Parathion hydrolase is a bacterial enzyme that breaks down organophosphates. The site considered here is a patch of its helices and loops, mixing hydrophobic side chains with exposed backbone.

Target sequence: MQTRRVVLKSAAAAGTLLGGLAGCASVAGSIGTGDRINTVRGPITISEAGFTLTHEHICGSSAGFLRAWPEFFGSRKALAEKAVRGLRRARAAGVRTIVDVSTFDIGRDVSLLAEVSRAADVHIVAATGLWFDPPLSMRLRSVEELTQFFLREIQYGIEDTGIRAGIIKVATTGKATPFQELVLKAAARASLATGVPVTTHTAASQRDGEQQAAIFESEGLSPSRVCIGHSDDTDDLSYLTALAARGYLIGLDHIPHSAIGLEDNASASALLGIRSWQTRALLIKALIDQGYMKQILVSNDWLFGFSSYVTNIMDVMDRVNPDGMAFIPLRVIPFLREKGVPQETLAGITVTNPARFLSPTLRAS

The starting minibinder, 68 residues long: MSEPQLKMPPSEVARRFNALAKEAVEKGSVALALKLYQHIYSSPKLRRILRDHGIDPEKLMEQFKKVM

Predicted structure:
């Protein structure tokens, strides 16, 4: 009965493990030595990251979708141009870096990410991991095979591009399926081997973060390497503070997906759990007031292309939120200042916290 | 995308959902139509509840598309 003695104990000595798992020691600085963050344009220093949105997408689709059917988005060129315009608006509002949490099964196109990053002069951190739409070829893999896939994308490069992932994205949608448990374990093992952080999708109303935390801790992953995402989808402050007290980062990253324009619709709130963006943003202040400002990450979870729902879904969403990916700096930050949050605290949340989280070295604060 | 947490009887869910659907169409609310569409689209359980109570989810989705 020795199932728990698997050698992740050696992963706790992170510097020595890098050579053991991937055949790749971080001796040449190619993986996160010191203060560097891998981006689609190569590594940057922590000081270069600036104002960072930690949970975004350029395009949300499925594995292979954009390559197979670019006309769905008008054209690849049209999608890239829209993304560049949106990123330039975010940059004009102060954003310097976004984390694109699109995994293989969200249809990540890392060459597109590099193209739009250069054109807009916004750093983009690419993701490895798996979301909740993996193809059969992924769903048949063992935890060891999934770990090797994540390590490949972090240490060797994504596809044939040499671009390295700087974050691991995983997901549950309620109680984790057996396969989702393997993905979470593989993410923990890849993070232990590389120092690259993990960020999650949750069904926050079901308190997914509790099970996710238990799985990560069972693998020995430090809470400081984990962001529990979509946490503004719940009003359960005690759930959020319990996770923050254990050292987890809290991703308040869905804020404009509140029903902008439905702020006073009590019937929708009661039936569907729809809450105003102001209510979601006040969770940021609530966590600050409880002493957890260092655990807070904020984002929009916005996109420029999206293949779910109706074909024109991004046109509809852009009408509901015309600020798009700039919503955090243009609406949420000023709102929090009006509520009395000091500017240095907001800089801590938007600059300092993301830089510390994204650094692949384990610099717990 | 999680399914709605349905803490009430299915008949009450169906009635309240249908009332919101009428509101979205009558007021031309893009934001409400989008949210209702996303919930029907993403929830087989919700679609079954609606059908069991005489509400055609595909017809509602077509109505929302006209608002959107």
């Amino acid at each position: 009965m020795q199932t728990r003695r698997v050698v992740l104990k050696s992963a706790a000595a992170a510097g020595t493990l890098l050579g053991g798992l991937a055949g790749c020691a971080s001796v040449a600085g190619s993986i996160g030595t010191g203060d560097r963050i891998n981006t689609v344009r190569g590594p940057i220093t922590i000081s270069e990251a600036g104002f960072t949105l930690t949970h975004e997408h350029i395009c949300g689709s499925s594995a292979g979708f954009l390559r197979a059917w670019p006309e769905f988005f008008g054209s690849r060129k049209a999608l890239a141009e829209k993304a560049v315009r949106g990123l330039r608006r975010a940059r004009a509002a102060g954003v310097r870096t976004i984390v694109d949490v699109s995994t293989f099964d969200i249809g990540r196109d890392v060459s597109l990410l590099a193209e739009v990053s250069r054109a807009a002069d916004v750093h983009i951190v690419a993701a490895t991991g798996l979301w909740f739409d993996p193809p059969l070829s992924m769903r048949l893999r063992s935890v060891e095979e999934l770990t090797q896939f994540f390590l490949r994308e972090i240490q060797y490069g994504i596809e044939d591009t040499g671009i390295r992932a700087g974050i691991i994205k995983v997901a549950t949608t309620g109680k984790a399926t057996p396969f989702q448990e393997l993905v979470l374990k593989a993410a923990a093992r890849a993070s232990l081997a590389t120092g690259v952080p993990v960020t999650t999708h949750t069904a926050a109303s079901q308190r997914d973060g509790e099970q996710q935390a238990a799985i990560f801790e069972s693998e020995g992953l430090s809470p400081s390497r984990v962001c529990i995402g979509h946490s503004d989808d719940t009003d359960d402050l005690s759930y959020l503070t319990a996770l923050a007290a254990r050292g987890y980062l809290i991703g308040l990253d869905h804020i404009p997906h509140s029903a902008i324009g439905l702020e006073d619709n009590a019937s929708a709130s009661a039936l569907l759990g729809i809450r105003s963006w102001q209510t979601r943003a006040l969770l940021i202040k609530a966590l600050i007031d409880q002493g957890y400002m260092k655990q807070i990450l904020v984002s929009n979870d916005w996109l420029f292309g999206f293949s779910s729902y109706v074909t024109n879904i991004m046109d509809v969403m852009d009408r509901v939120n015309p600020d798009g990916m700039a919503f955090i700096p243009l609406r949420v930050i000023p709102f929090l200042r009006e509520k009395g949050v000091p500017q240095e605290t907001l800089a801590g949340i938007t600059v300092t916290n993301p830089a510390r989280f994204l650094s692949p070295t384990l610099r717990a604060s | 995308m999680s399914e709605p947490q349905l803490k009430m009887p299915p008949s009450e869910v169906a009635r309240r959902f249908n009332a919101l659907a009428k509101e979205a169409v009558e007021k031309g609310s893009v934001a409400l139509a989008l949210k209702l569409y996303q919930h029907i689209y993403s929830s087989p359980k919700l679609r079954r509840i609606l059908r069991d109570h005489g509400i055609d989810p595909e017809k509602l989705m077509e109505q929302f598309k006209k608002v959107m």

All structures and binding outcomes here are computed, with nothing measured at the bench. Each variant is compared with the reference, the best design so far. Below, residues numbered up to 68 are the binder's, and those above 200 are the target's.

## Variant 1: positions 32 and 68

What happens on changing leucine 32 to tyrosine and methionine 68 to phenylalanine?

Prediction: The variant comes out ahead and becomes the reference. Leu32 touches only the target's Leu262, whereas Tyr32 also reaches Ala268 and Ile274 and hydrogen bonds to the Glu263 backbone. Phe68 keeps methionine's contacts. Tyrosine's ring and hydroxyl thus look the likelier cause, though the changes come together.

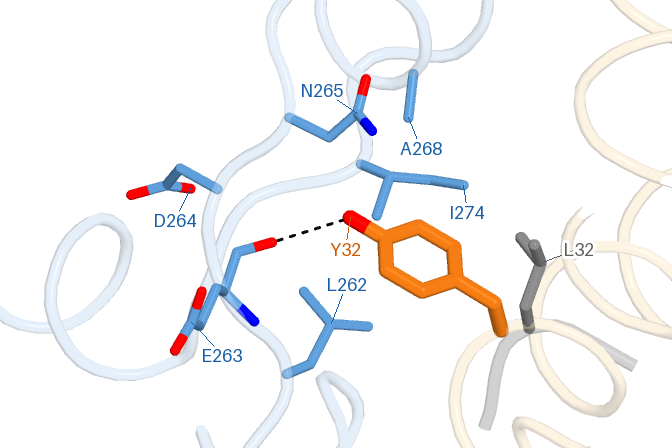
Leucine 32 to tyrosine, with the old side chain gray, the new one orange, and target residues including Leu262, Glu263 and Ile274 blue. Each close-up shows one of several predicted models, with close polar atoms joined by dashes; some don't hold up in repeat predictions, and the text doesn't count them.

## Variant 2: positions 34 and 63

Does changing leucine 34 to phenylalanine and glutamine 63 to glutamate help?

Prediction: It comes out about level, so the reference stays. Phe34 adds Ile313 and Val320 to leucine's contacts with Val316 and Met317, while position 63 stays off the target. Tyr37 and Lys65 lose interactions with Val310, perhaps offsetting the gain.

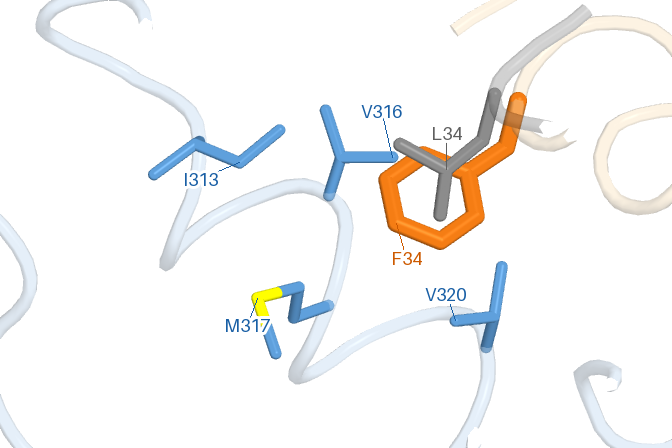
Leucine 34 to phenylalanine, beside the target's Ile313, Val316, Met317 and Val320.

## Variant 3: positions 8, 16 and 68

What about methionine 8 to phenylalanine, arginine 16 to lysine and phenylalanine 68 back to methionine?

Prediction: This combination comes out ahead, and all three changes carry forward. Phe8 keeps the contact with Leu271 and adds Ala270, plausibly covering more hydrophobic surface. Lys16 rests on Leu271 as arginine does. Met68 gives up Val310 but holds Val316 and a backbone hydrogen bond to Arg319, so a ring seems unnecessary there.

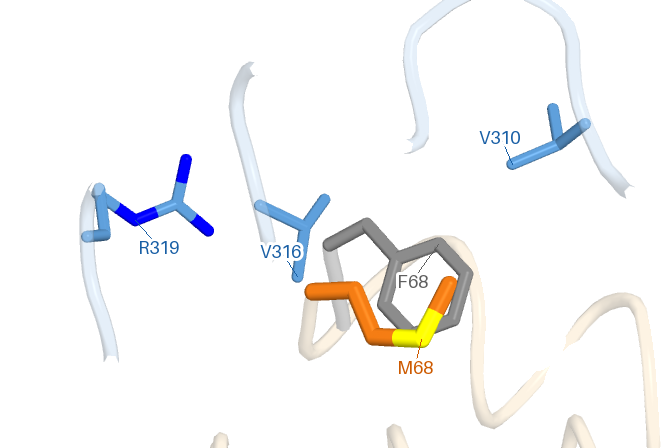
Phenylalanine 68 to methionine, near the target's Val310, Val316 and Arg319.

## Variant 4: positions 5, 34 and 44

How do glutamine 5 to methionine, leucine 34 to tyrosine and proline 44 to alanine fare?

Prediction: Together they come out ahead, making a new reference. Where Gln5 only grazes the target, Met5 lies against Leu271, and their backbones hydrogen bond. Tyr34 extends leucine's contact with Val316 to Met317 and Val320, although Val30 loses Val320. Position 44 has no lasting contact either way. Broader hydrophobic packing may explain the gain, but no change is isolated.

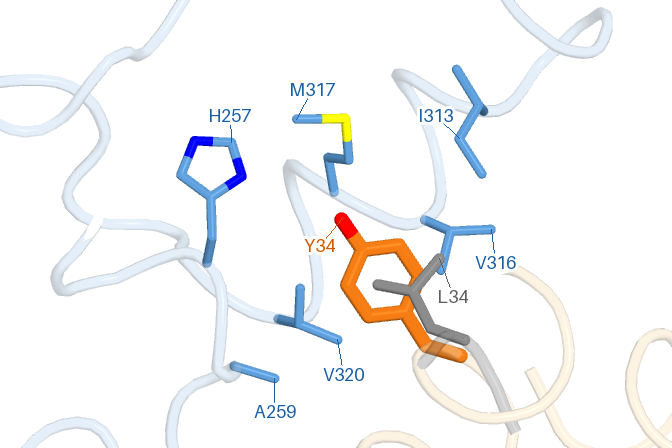
Leucine 34 to tyrosine, with target residues including Val316, Met317 and Val320.

## Variant 5: positions 13, 16 and 37

What follows from valine 13 to arginine, lysine 16 to arginine and tyrosine 37 to lysine?

Prediction: The design falls far behind the reference. Val13 sits on Leu271 and Tyr37 on Val310, but neither charged replacement holds a contact. The binder shifts, losing hydrogen bonds from Met5, Tyr32 and Ser42. Arg16 still touches Leu271, as in the starting design, so the lost hydrophobic packing at 13 and 37 is the stronger suspect.

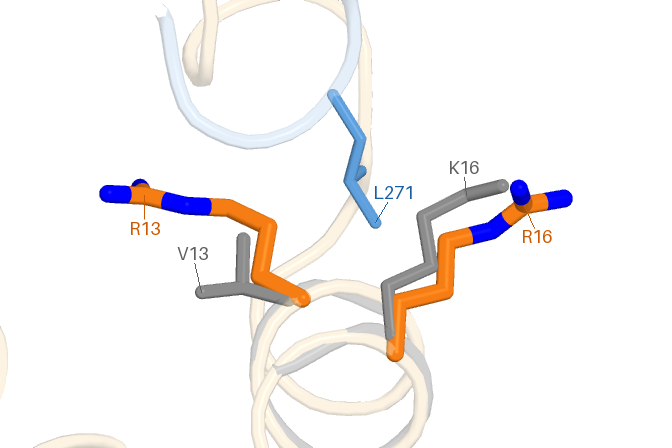
Lysine 16 to arginine and valine 13 to arginine near the target's Leu271, with the old binder laid onto the new pose.

## Variant 6: positions 17 and 35

Does changing phenylalanine 17 to aspartate and lysine 35 to glutamate help?

Prediction: It comes out far behind, and the binder cannot be placed reliably. In the reference, Phe17 covers Leu271 and Leu272, and Lys35 hydrogen bonds to the His257 backbone. Aspartate is costly to bury against leucines, and glutamate cannot replace lysine as a hydrogen bond donor, so either could be responsible.

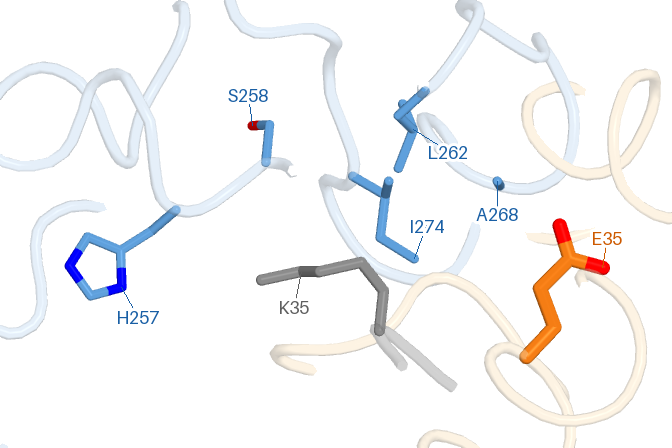
Lysine 35 to glutamate, laid onto the earlier design's pose, near the target's His257, Ser258 and Ile274.

## Variant 7: positions 32, 34 and 35

Where do tyrosine 32 to histidine, tyrosine 34 to phenylalanine and lysine 35 to arginine leave the design?

Prediction: They leave it behind the reference. His32 keeps Leu262 and the Glu263 hydrogen bond, but loses Ala268, Ile274 and tyrosine's bond to the Asn265 backbone. Phe34 retains its packing and adds Ile313. Arg35 trades the His257 bond for contact with Ser258 and Leu262, and lies near the target's Arg280, where like charges may repel.

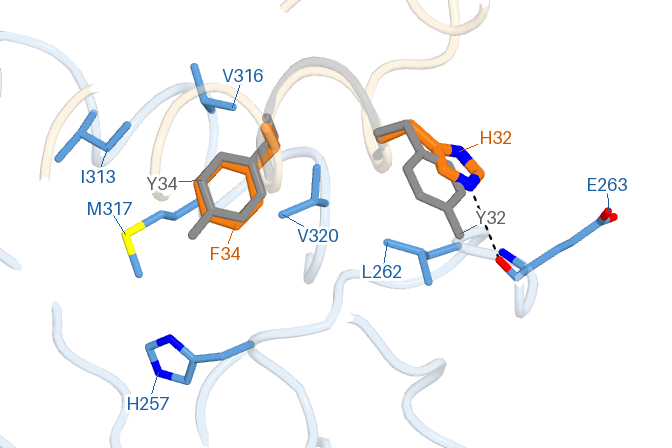
Tyrosine 34 to phenylalanine and tyrosine 32 to histidine, with the target's Leu262, Glu263, Val316 and Met317.

## Variant 8: positions 3, 32 and 41

What happens with glutamate 3 to isoleucine, tyrosine 32 to glutamine and tyrosine 41 to leucine?

Prediction: This variant lands far behind. Ile3 meets Leu272 in place of glutamate's contacts with Ser205 and Gln206. Gln32 touches Leu262 and hydrogen bonds to Asn265 but misses Ala268 and Ile274, while Leu41 keeps Val310 and loses Tyr309. The tyrosine rings probably supply packing that these smaller side chains cannot.

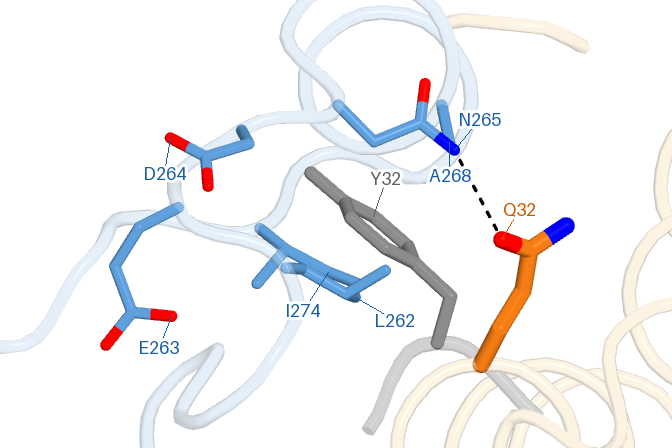
Tyrosine 32 to glutamine, among the target's Leu262, Asn265, Ala268 and Ile274.

## Variant 9: positions 4, 32 and 34

How about proline 4 to glycine, tyrosine 32 to leucine and tyrosine 34 to phenylalanine?

Prediction: The result is far behind the reference. Pro4 rests on Leu272, whereas the flexible Gly4 only brushes Ala270 and Leu271. Leu32 retains just Leu262, without tyrosine's hydrogen bonds, and Phe34 swaps Val320 for Ile313. Since Phe34 appears tolerated in variant 2, positions 4 and 32 seem likelier causes.

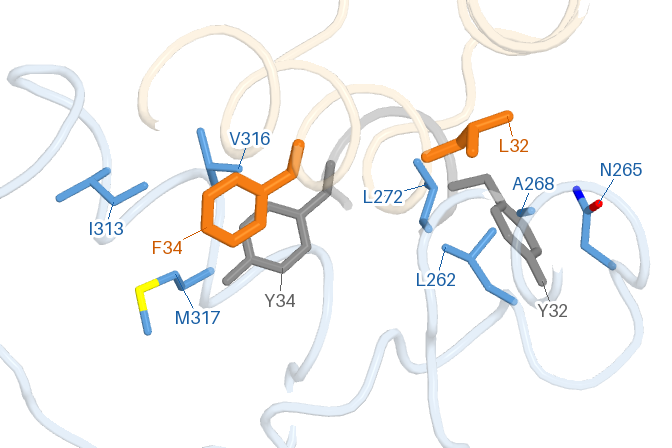
Tyrosine 34 to phenylalanine and tyrosine 32 to leucine, beside the target's Leu262, Ala268, Ile313 and Val316.

## Variant 10: positions 5 and 20

What is the effect of methionine 5 to leucine and leucine 20 to aspartate?

Prediction: The pair comes out far behind, with no dependable binding position. In the reference, Met5 engages Leu271, and Leu20 lies over Ser267 and Ala268. Leucine at 5 is the milder swap, so a charge at the packed position 20 is the more plausible problem.

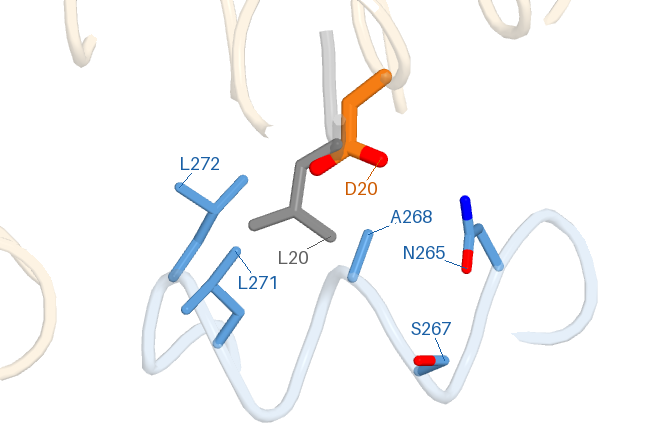
Leucine 20 to aspartate, near the target's Ser267, Ala268 and Leu271.

## Variant 11: positions 5, 32 and 42

How does the design respond to methionine 5 to glutamine, tyrosine 32 to leucine and serine 42 to methionine?

Prediction: It drops far behind, and the binder shifts. Gln5 loses the backbone bond to Leu271 and hardly meets it, while Leu32 again holds only Leu262. Met42 merely skims Tyr309, to which serine hydrogen bonds. Hydrogen bonding lost at each position may contribute, despite some new contacts elsewhere.

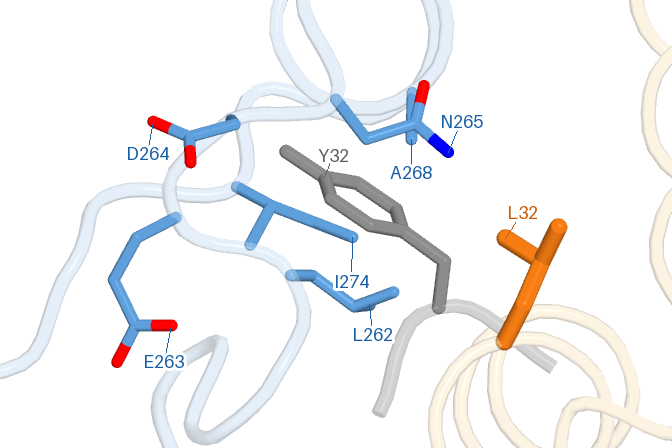
Tyrosine 32 to leucine, with the target's Leu262, Glu263, Asn265 and Ile274.

## Variant 12: positions 3, 4 and 36

What comes of glutamate 3 to leucine, proline 4 to histidine and leucine 36 to tyrosine?

Prediction: The variant finishes roughly even, and the reference stands. Leu3 touches Ser205 and Gln206 without glutamate's hydrogen bond. His4 adds Leu271 and Gly273 to proline's Leu272, and Tyr36 firms up leucine's faint contact with Leu272 and Ile274. The contacts do not explain why this extra packing brings no gain.

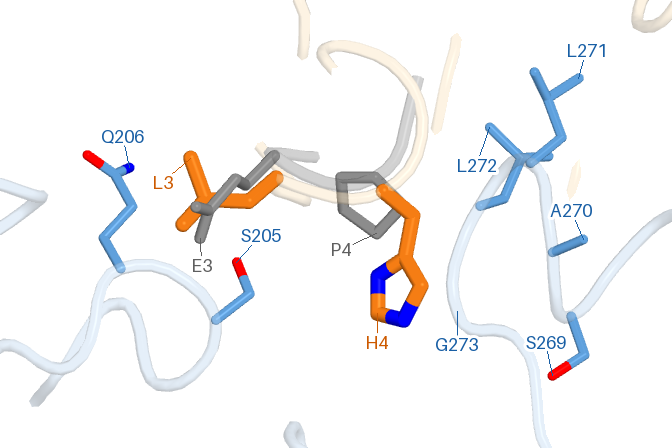
Proline 4 to histidine and glutamate 3 to leucine, near the target's Ser205, Gln206, Leu271 and Leu272.

## Variant 13: positions 17, 31 and 41

Do phenylalanine 17 to tryptophan, alanine 31 to leucine and tyrosine 41 to arginine make a difference?

Prediction: They put the design far behind, and its placement becomes uncertain. In the reference, Phe17 meets Leu271 and Leu272, Ala31 meets Leu262, and Tyr41 meets Tyr309 and Val310. Larger side chains may crowd the first two positions, and arginine may suit the third's hydrophobic partners poorly.

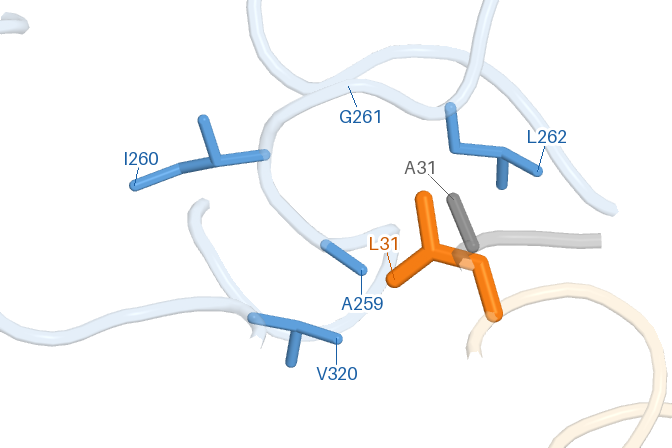
Alanine 31 to leucine, beside the target's Ala259, Leu262 and Val320.

## Variant 14: positions 32, 36 and 38

What about tyrosine 32 to leucine, leucine 36 to asparagine and glutamine 38 to leucine?

Prediction: This set comes out far behind, with no trustworthy arrangement on the target. It removes Tyr32's ring and hydroxyl, puts a polar group near Leu272 and Ile274, and replaces Gln38, which leans on Tyr309. Any of these could contribute.

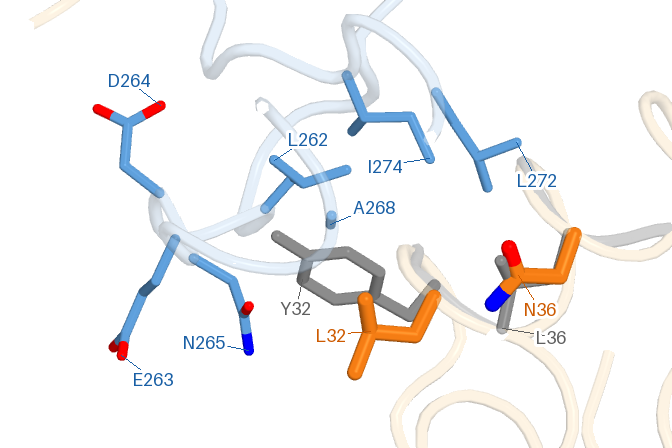
Tyrosine 32 to leucine and leucine 36 to asparagine, laid onto the earlier design's pose, near the target's Leu262, Leu272 and Ile274.

## What the target wants

Variant 4 is the best design overall, far ahead of the start in the prediction. It carries Met5, Phe8, Lys16, Tyr32, Tyr34 and Ala44, and its interface is modelled with confidence.

Final sequence: MSEPMLKFPPSEVARKFNALAKEAVEKGSVAYAYKLYQHIYSSAKLRRILRDHGIDPEKLMEQFKKVM

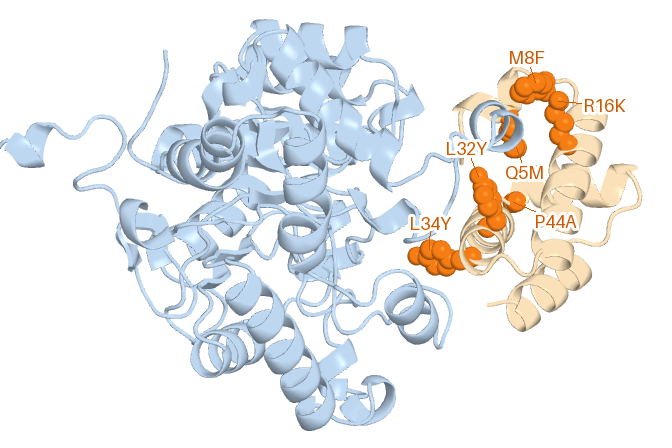
The final complex, with the target pale blue, the binder pale orange and side chains that differ from the start as orange spheres.

The predictions favor tyrosine at binder position 32, where a ring packs on Leu262, Ala268 and Ile274 and a hydroxyl can reach the loop backbone. Every variant replacing it falls behind, though always alongside other changes. They also favor hydrophobic side chains at 5, 8, 13, 17 and 20 over the target's stretch from Ser267 to Leu272. Aromatic rings suit 34, against the Val316 helix, and 37 and 41, against the loop bearing Tyr309 and Val310. Lys35 and Ser42 contribute hydrogen bonds that look worth keeping.

With the same caution about grouped changes, the predictions disfavor new charges at 13, 17, 20, 37 and 41, glutamate or arginine at 35, and extra bulk at 17 and 31. Added contact alone does not guarantee better predicted binding.